Binding a charged surface on TM1040_0696 with an antibody Fv

This site on the Rhodobacterales UPF0235 protein TM1040_0696 mixes arginines and lysines with acidic residues and a few exposed hydrophobic side chains. Covering charges strips away their water, so a binder has to offer them partners while still fitting the nonpolar surface between them. All structures and binding outcomes here are computational estimates, and none has been measured.

Target: MAKPKARDLADLRDLAQPGAQIAVRVTPKAAQNAVLRKRDEIKVLVTTVPEGGKANADVVALLSRALGVSPSRLTLLRGATSRDKVFLVTAP

Starting Fv: VH: QITLKESGPTLVKPTQTLTLTCTFSGFSLTTRGIGVSWIRQPPGKALEWLASISSSDKKDYNPSLKSRLTVTKDTSKNQVVLTMTNMDPVDTATYYCARESYMEFDYWGQGTLVTVSS VL: DIQMTQSPSSLSTSVGDRVTITCRASQDIYESLAWYQQKPGKAPKLLIYDASTLHSGVASRFSGSGSGTDFTFTISSLQPEDVATYFCQQGYSTSYTFGQGTKLEIK

The two are predicted to dock like this:
Amino acid sequence: MAKPKARDLADLRDLAQPGAQIAVRVTPKAAQNAVLRKRDEIKVLVTTVPEGGKANADVVALLSRALGVSPSRLTLLRGATSRDKVFLVTAP
Amino acid sequence: QITLKESGPTLVKPTQTLTLTCTFSGFSLTTRGIGVSWIRQPPGKALEWLASISSSDKKDYNPSLKSRLTVTKDTSKNQVVLTMTNMDPVDTATYYCARESYMEFDYWGQGTLVTVSS
Amino acid sequence: DIQMTQSPSSLSTSVGDRVTITCRASQDIYESLAWYQQKPGKAPKLLIYDASTLHSGVASRFSGSGSGTDFTFTISSLQPEDVATYFCQQGYSTSYTFGQGTKLEIK
Repeated sequence: MAKPKARDLADLRDLAQPGAQIAVRVTPKAAQNAVLRKRDEIKVLVTTVPEGGKANADVVALLSRALGVSPSRLTLLRGATSRDKVFLVTAP
Repeated sequence: QITLKESGPTLVKPTQTLTLTCTFSGFSLTTRGIGVSWIRQPPGKALEWLASISSSDKKDYNPSLKSRLTVTKDTSKNQVVLTMTNMDPVDTATYYCARESYMEFDYWGQGTLVTVSS
Repeated sequence: DIQMTQSPSSLSTSVGDRVTITCRASQDIYESLAWYQQKPGKAPKLLIYDASTLHSGVASRFSGSGSGTDFTFTISSLQPEDVATYFCQQGYSTSYTFGQGTKLEIK
């Protein structure tokens, strides 16, 4: 996955507490990779097609960068095949 | 079954304050990513967003109307209240409340027409 | 504020025809664009969100595309029940704005 531009990656570091659940809406096949944050809403835009593990891996990569945690600290709790996903931030 | 319904006066005089209540069911304004918004539509004209309130009590107002608007919520009653001061005949419109999900309005109330007339 | 400009303002066509409506944003809004249908005397109904995703229960003849500033809404084969006003809405800024609408009629 290509590294997103700084303006396309919202700062989510305030949400990165162990045990936090991060709800996101994913937009696959977007023109560019991005993480957008407005109020309580988080959107993750990925350029990949919505096929299985590739799209999920790109979401984890983007979300972990925005949270400032390693990708291994994000566990998908809900929405494996849904645009609406919930991730758990695990302990380091 | 998600529903929203607007209630309040249908006729107000110029300079009066309008208070509208949105009563909703089928969702809780405690759910992350969910909000309630007020949108109006003058007869035959475009939609105009007025205000939003989120589950975390963050509020946003249309900049051109901000000094006239207040939005509040009562989570235990499933209600959101809009107050709009100094009403004018140009404010005659149908007022809608709508559920906001990820910055889109996925469920709308039926709307209430508010006429501002002497 | 982000201005949303729709084209055309009105459109009259025949059942079975392909309908195309465009929406242009005054700045980059990524895919944060929704399309609504509003029938006379009724509340708007969400059809498409995130530029191209059909809302639950929406007929497959409706579609959307675009990103950035230029967006397109399409009805692949117009049906009599599709007579309505259609409008776009940007959800990128929390100061939400709508297009002026496109009134769709059948000849």

Binder residues are marked VH or VL, and numbering runs sequentially along each chain instead of following an antibody scheme. Each variant is made from, and compared with, the best design so far, called the working design.

Changing VH arginine 32 to aspartate, in CDR-H1, probably sinks predicted affinity far below that of the start. The arginine only grazes target Ala23 and Asp40, and the variant cannot be placed reliably on the target. Repulsion from Asp40 is a plausible cause.

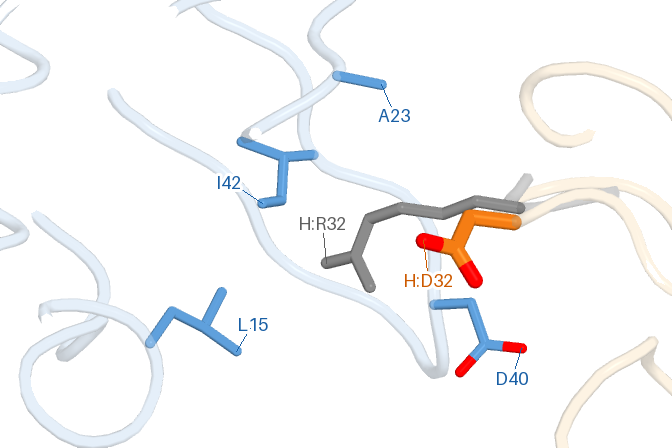
VH arginine 32 to aspartate is overlaid on the earlier pose, with the old side chain gray, the new one orange, and target Leu15, Ala23, Asp40 and Ile42 blue. The close-ups each come from a single predicted structure, whose polar contacts are dashed; some don't hold up in repeat predictions, and the text doesn't count them.

It seems from the prediction that the VH serine 54 to arginine variant binds far less strongly. This CDR-H2 serine sits lightly against target Arg39 and Asp40. No dependable complex emerges with arginine, which may be too bulky here or be repelled by Arg39.

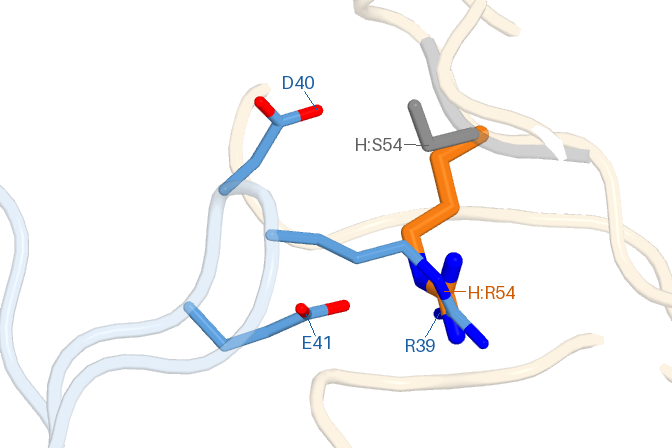
VH serine 54 to arginine is overlaid on the earlier pose beside target Arg39, Asp40 and Glu41.

The binder is next altered by VH serine 55 to tyrosine and VL aspartate 28 to tyrosine. Its modelled grip tightens, and this becomes the working design. In CDR-H2, VH Tyr55 rests against target Asp40, which serine hardly reaches. In CDR-L1, VL Tyr28 trades a salt bridge with target Arg7 for packing and a hydrogen bond with target Gln32. Either ring, or both, could supply the gain.

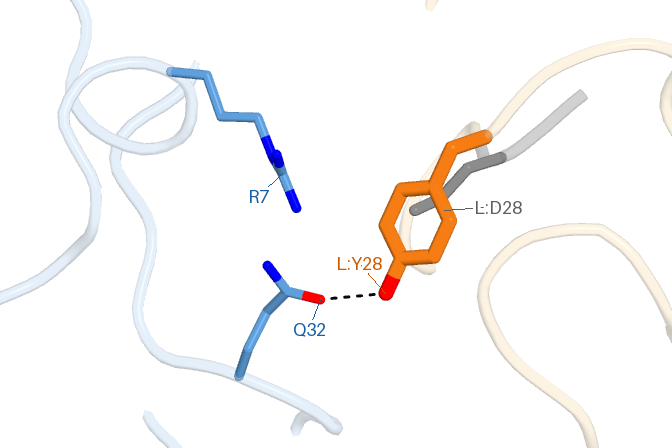
VL aspartate 28 to tyrosine is shown with target Arg7 and Gln32.

With VH lysine 58 to asparagine, in CDR-H2, the model suggests the Fv may well bind much as before. Lysine lies against target Arg39 and Asp40 and forms a salt bridge with the latter, while asparagine hydrogen bonds to Asp40. The exchange appears roughly even and is not kept.

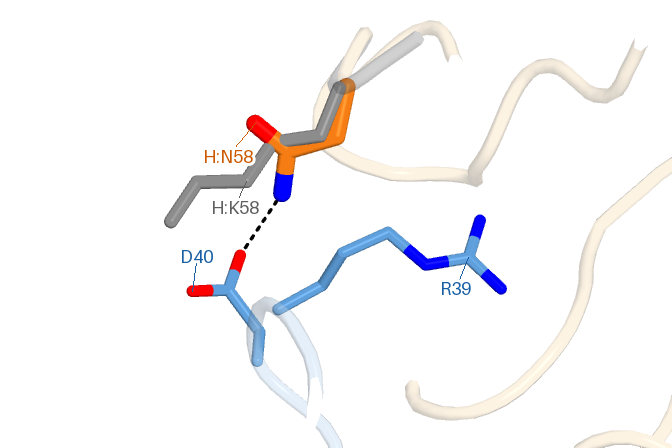
VH lysine 58 to asparagine is shown with target Arg39 and Asp40.

Our model estimates that VL glutamate 31 to valine, in CDR-L1, diminishes binding. Glutamate contacts target Ala30 and hydrogen bonds to the backbone of target Ala31, whereas valine leans on target Gln32 and Leu45. Among other shifts, VL Tyr30 loses target Ala34 and Leu45, and VH Glu104 loses its salt bridge to target Arg25. Valine thus seems both to forfeit a hydrogen bond and to disturb its neighbor.

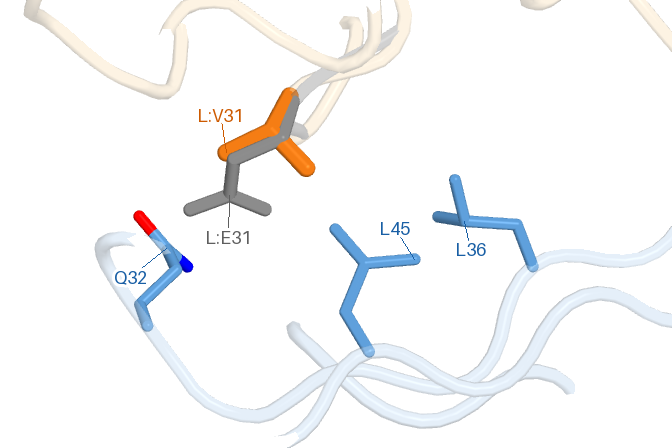
VL glutamate 31 to valine is shown near target Gln32, Leu36 and Leu45, with the old binder overlaid on the new pose.

With VH tyrosine 102 to threonine and VL tyrosine 30 to aspartate introduced, predicted affinity falls steeply. VH Tyr102, in CDR-H3, lies against target Arg25 and Glu41. VL Tyr30, in CDR-L1, covers target Asp8, Gln32, Ala34, Leu36 and Leu45 and hydrogen bonds to Asp8. The variant has no reliable structure, but losing both rings and putting an acid near Asp8 could each hurt.

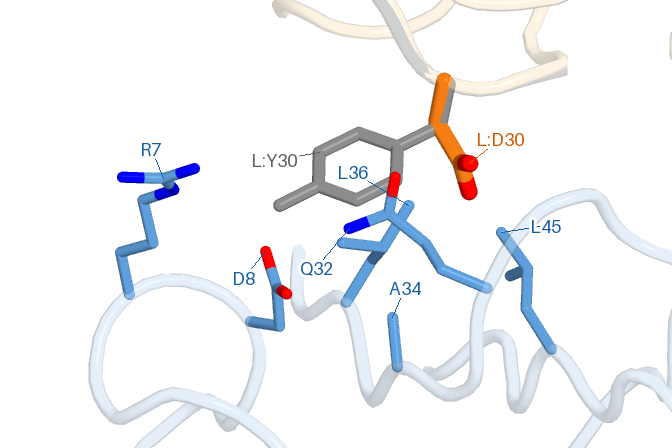
VL tyrosine 30 to aspartate is overlaid on the earlier pose near target Asp8, Gln32, Leu36 and Leu45.

The VL tyrosine 30 to phenylalanine variant's computed affinity probably drops far below the working design's. Phenylalanine touches the same target residues but lacks the hydroxyl that bonds to target Asp8. That points to the hydrogen bond as important, perhaps because covering a carboxylate without giving it a partner is costly.

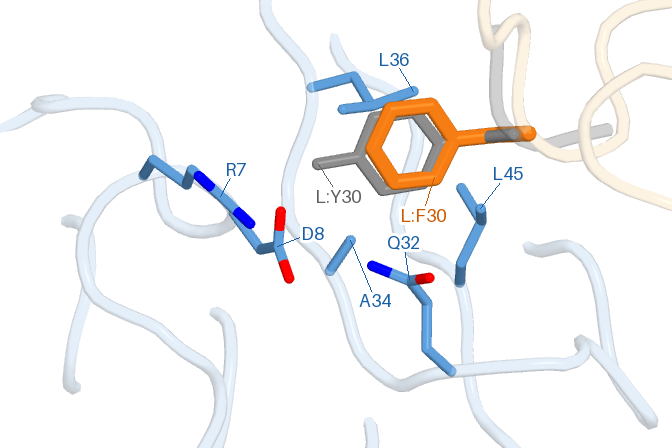
VL tyrosine 30 to phenylalanine is shown with target Asp8, Gln32, Ala34, Leu36 and Leu45.

It seems that combining VH glutamate 100 to glutamine with VL tyrosine 30 to glutamine gives far weaker predicted binding. VH Glu100, in CDR-H3, pairs with target Arg39 while sitting near the like charge of target Glu41. Any relief from neutralizing it is apparently outweighed by losing the salt bridge, the tyrosine or both, though there is no trustworthy pose to inspect.

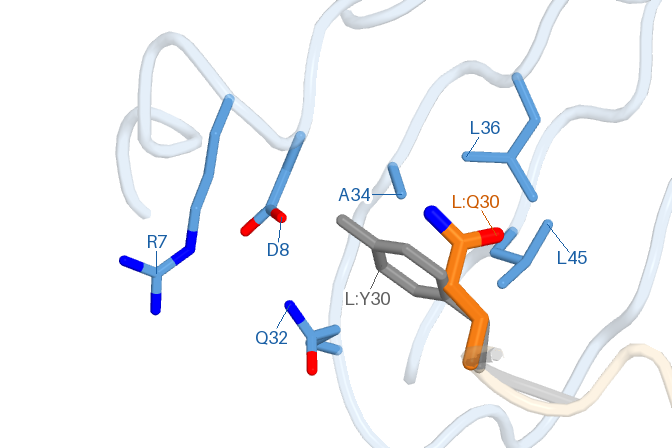
VL tyrosine 30 to glutamine is overlaid on the earlier pose near target Asp8, Gln32, Leu36 and Leu45.

The binder is altered by VH arginine 32 to proline. Its predicted grip tightens, and the substitution is carried forward. Arginine rests on target Ala23, which proline only brushes, so the local contact does not explain the gain. Elsewhere, VH Met103 gains packing with target Arg37 and a backbone hydrogen bond to target Glu41, and VL Tyr49 meets target Arg25, while VH Tyr102 stops packing against Glu41. Proline may help indirectly by restraining CDR-H1.

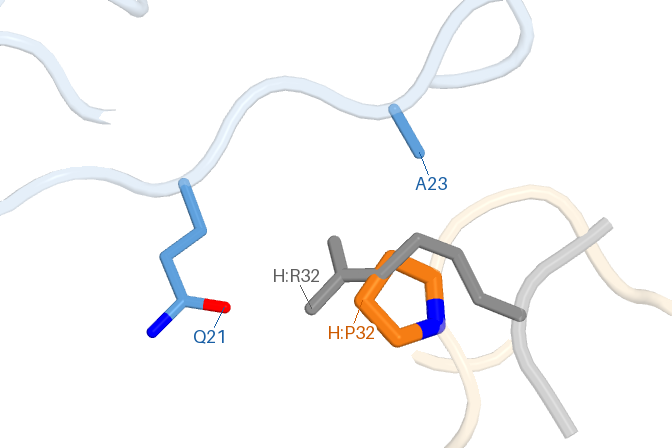
VH arginine 32 to proline is shown with target Gln21 and Ala23.

With VL tyrosine 96 to aspartate, in CDR-L3, the Fv may well bind just as before, according to the model. Tyrosine lies against target Lys38 and hydrogen bonds to target Arg39, while aspartate forms salt bridges with both. Other contacts come and go, including a lost bond from VH Ser101 to target Arg25. Such losses and the cost of desolvation may cancel the new pairing, and tyrosine stays.

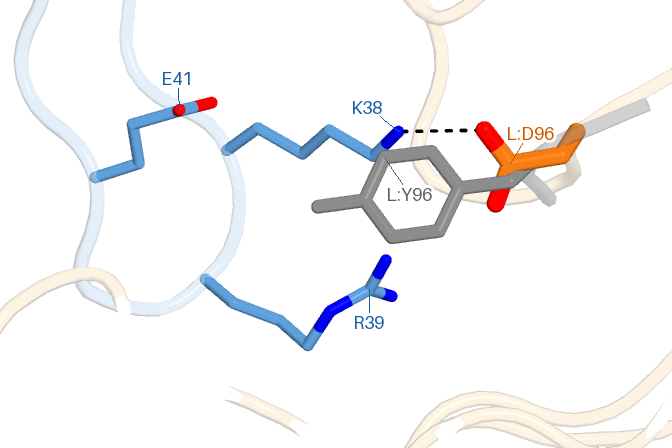
VL tyrosine 96 to aspartate is shown with target Lys38, Arg39 and Glu41.

Our model estimates that VL serine 32 to valine, in CDR-L1, boosts binding, so it joins the working design. Serine scarcely reaches target Leu36 and Lys43, whereas valine fits against Lys43, plausibly along its hydrocarbon stem. Target Asp40 also gains packing with VH Ser54 and swaps packing for a salt bridge with VH Lys58, though that lysine now sits near target Arg37.

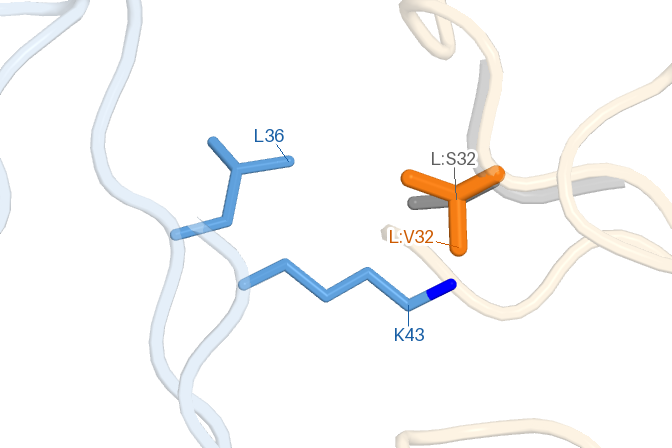
VL serine 32 to valine is shown with target Leu36 and Lys43.

With VH tyrosine 102 to leucine introduced, computed affinity falls. Both residues make backbone hydrogen bonds to target Glu41 and Lys43, but tyrosine spreads over target Val24, Arg25 and Ile42, while leucine contacts Arg25 and Glu41. VL Tyr92 also loses its backbone bond to target Lys38. A flat ring may suit this strand surface better than a branched chain.

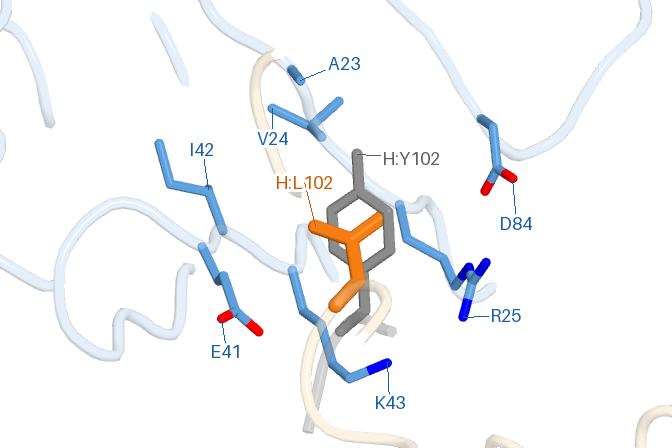
VH tyrosine 102 to leucine is shown with target Val24, Arg25, Glu41, Ile42 and Lys43.

For VL tyrosine 28 to asparagine with VL glycine 91 to isoleucine, predicted affinity probably sinks far below the working design's. Asparagine retains little of the ring's contact with target Gln32. VL Ile91, in CDR-L3, keeps the backbone bond to target Lys38, but losses elsewhere include the salt bridge from VH Lys58 to target Asp40. The missing ring or new bulk in place of glycine could be responsible.

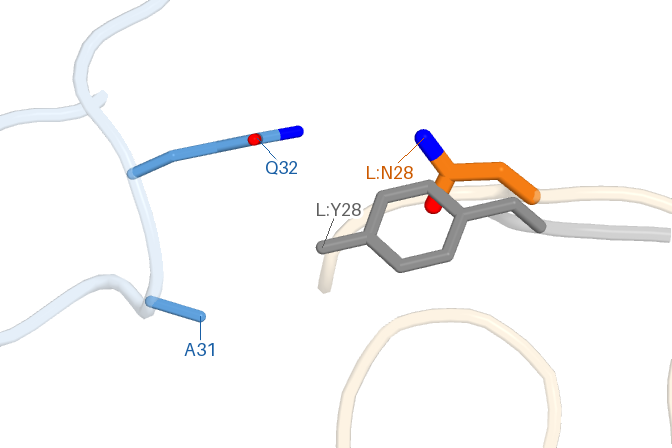
VL tyrosine 28 to asparagine is shown with target Ala31 and Gln32.

The variant with VL tyrosine 49 to tryptophan and VL serine 93 to aspartate seems, as modelled, to bind about as strongly as the working design. The framework tryptophan keeps target Arg25 and reaches target Arg83, but VL Thr53 loses its own packing there. In CDR-L3, aspartate makes the same backbone bond to target Lys38 as serine. Neither substitution is kept.

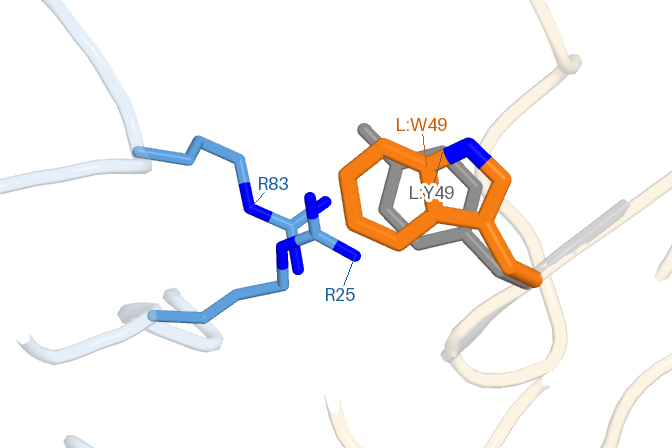
VL tyrosine 49 to tryptophan is shown with target Arg25 and Arg83.

The binder is altered by VL glutamate 31 to phenylalanine, and its predicted grip loosens. The ring still touches target Ala30 but cannot hydrogen bond to the backbone of target Ala31, and VH Ser101 loses its bond to target Arg25. Valine gives up the same backbone interaction, which suggests this position needs a hydrogen bond acceptor.

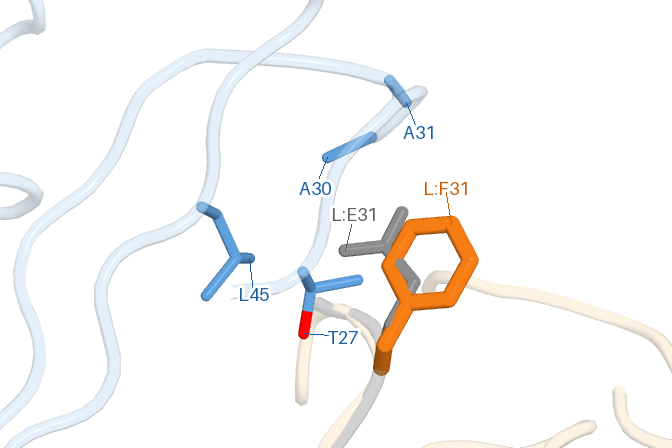
VL glutamate 31 to phenylalanine is shown with target Thr27, Ala30, Ala31 and Leu45.

With VH proline 32 to arginine and VH tyrosine 102 to phenylalanine, expected binding may well stay as it is. Proline now rests on target Ala23, while arginine contacts target Gln21 and bonds to its backbone. Phenylalanine keeps tyrosine's backbone bonds and its packing with target Val24 and Arg25, exchanging target Ile42 for Ala23. The hydroxyl looks dispensable here, although the substitutions could offset each other. Neither is carried forward.

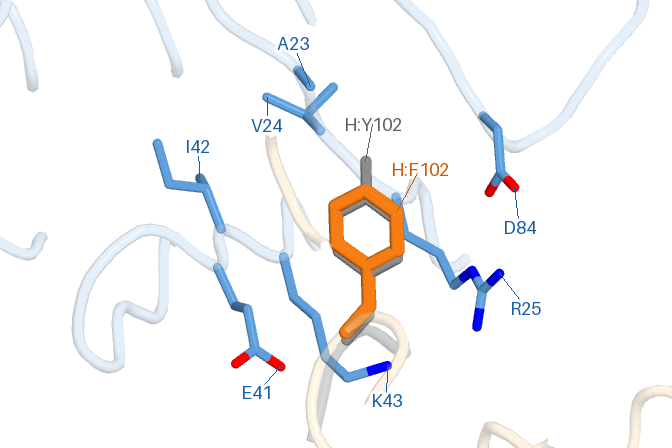
VH tyrosine 102 to phenylalanine is shown with target Ala23, Val24, Arg25, Glu41, Ile42 and Lys43.

Our model estimates that VH glycine 33 to alanine, in CDR-H1, leaves binding about the same. Both residues only skim target Asp40 and Glu41, and VH Ser101 loses its bond to target Arg25 without evident cost. The methyl group seems tolerated but unhelpful, so glycine stays.

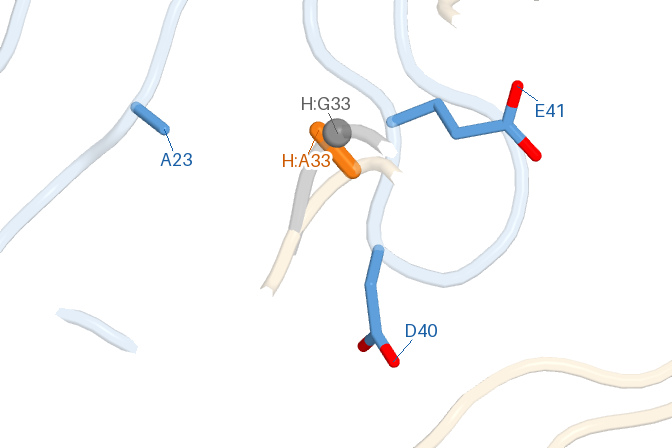
VH glycine 33 to alanine is shown with target Ala23, Asp40 and Glu41.

The best design of the series carries VH Pro32, VH Tyr55, VL Tyr28 and VL Val32. Its interface is modelled with confidence, and it is predicted to bind far better than the start.

Final Fv: VH: QITLKESGPTLVKPTQTLTLTCTFSGFSLTTPGIGVSWIRQPPGKALEWLASISYSDKKDYNPSLKSRLTVTKDTSKNQVVLTMTNMDPVDTATYYCARESYMEFDYWGQGTLVTVSS VL: DIQMTQSPSSLSTSVGDRVTITCRASQYIYEVLAWYQQKPGKAPKLLIYDASTLHSGVASRFSGSGSGTDFTFTISSLQPEDVATYFCQQGYSTSYTFGQGTKLEIK

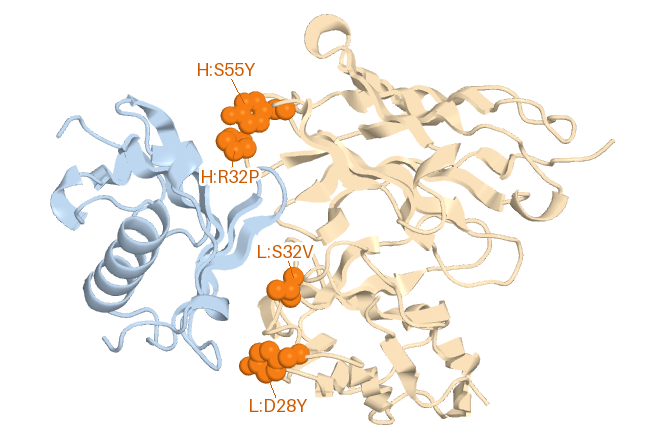
The final complex shows the target in pale blue and the binder in pale orange, with side chains that differ from the start as orange spheres.

The predictions favor rings backed by well-placed polar groups. The clearest preference is for tyrosine at VL 30, covering target Ala34, Leu36 and Leu45 and bonding to target Asp8. They also favor glutamate at VL 31 for the backbone of target Ala31, an aromatic at VH 102 over target Val24 and Arg25, valine at VL 32 against target Lys43, and proline at VH 32. Tyrosines at VH 55 and VL 28 are supported as a pair. Around these, the best design matches VH Asp60 and Glu100 to target Arg39, and VH Glu104 and VL Asp50 to target Lys43.

The predictions argue against aspartate at VH 32, arginine at VH 54, hydrophobic residues at VL 31, leucine at VH 102 and loss of the VL Tyr30 hydroxyl, as well as VL Asn28 combined with VL Ile91. Extra salt bridges, as at VL 96, do not necessarily improve predicted binding, even on a surface this charged.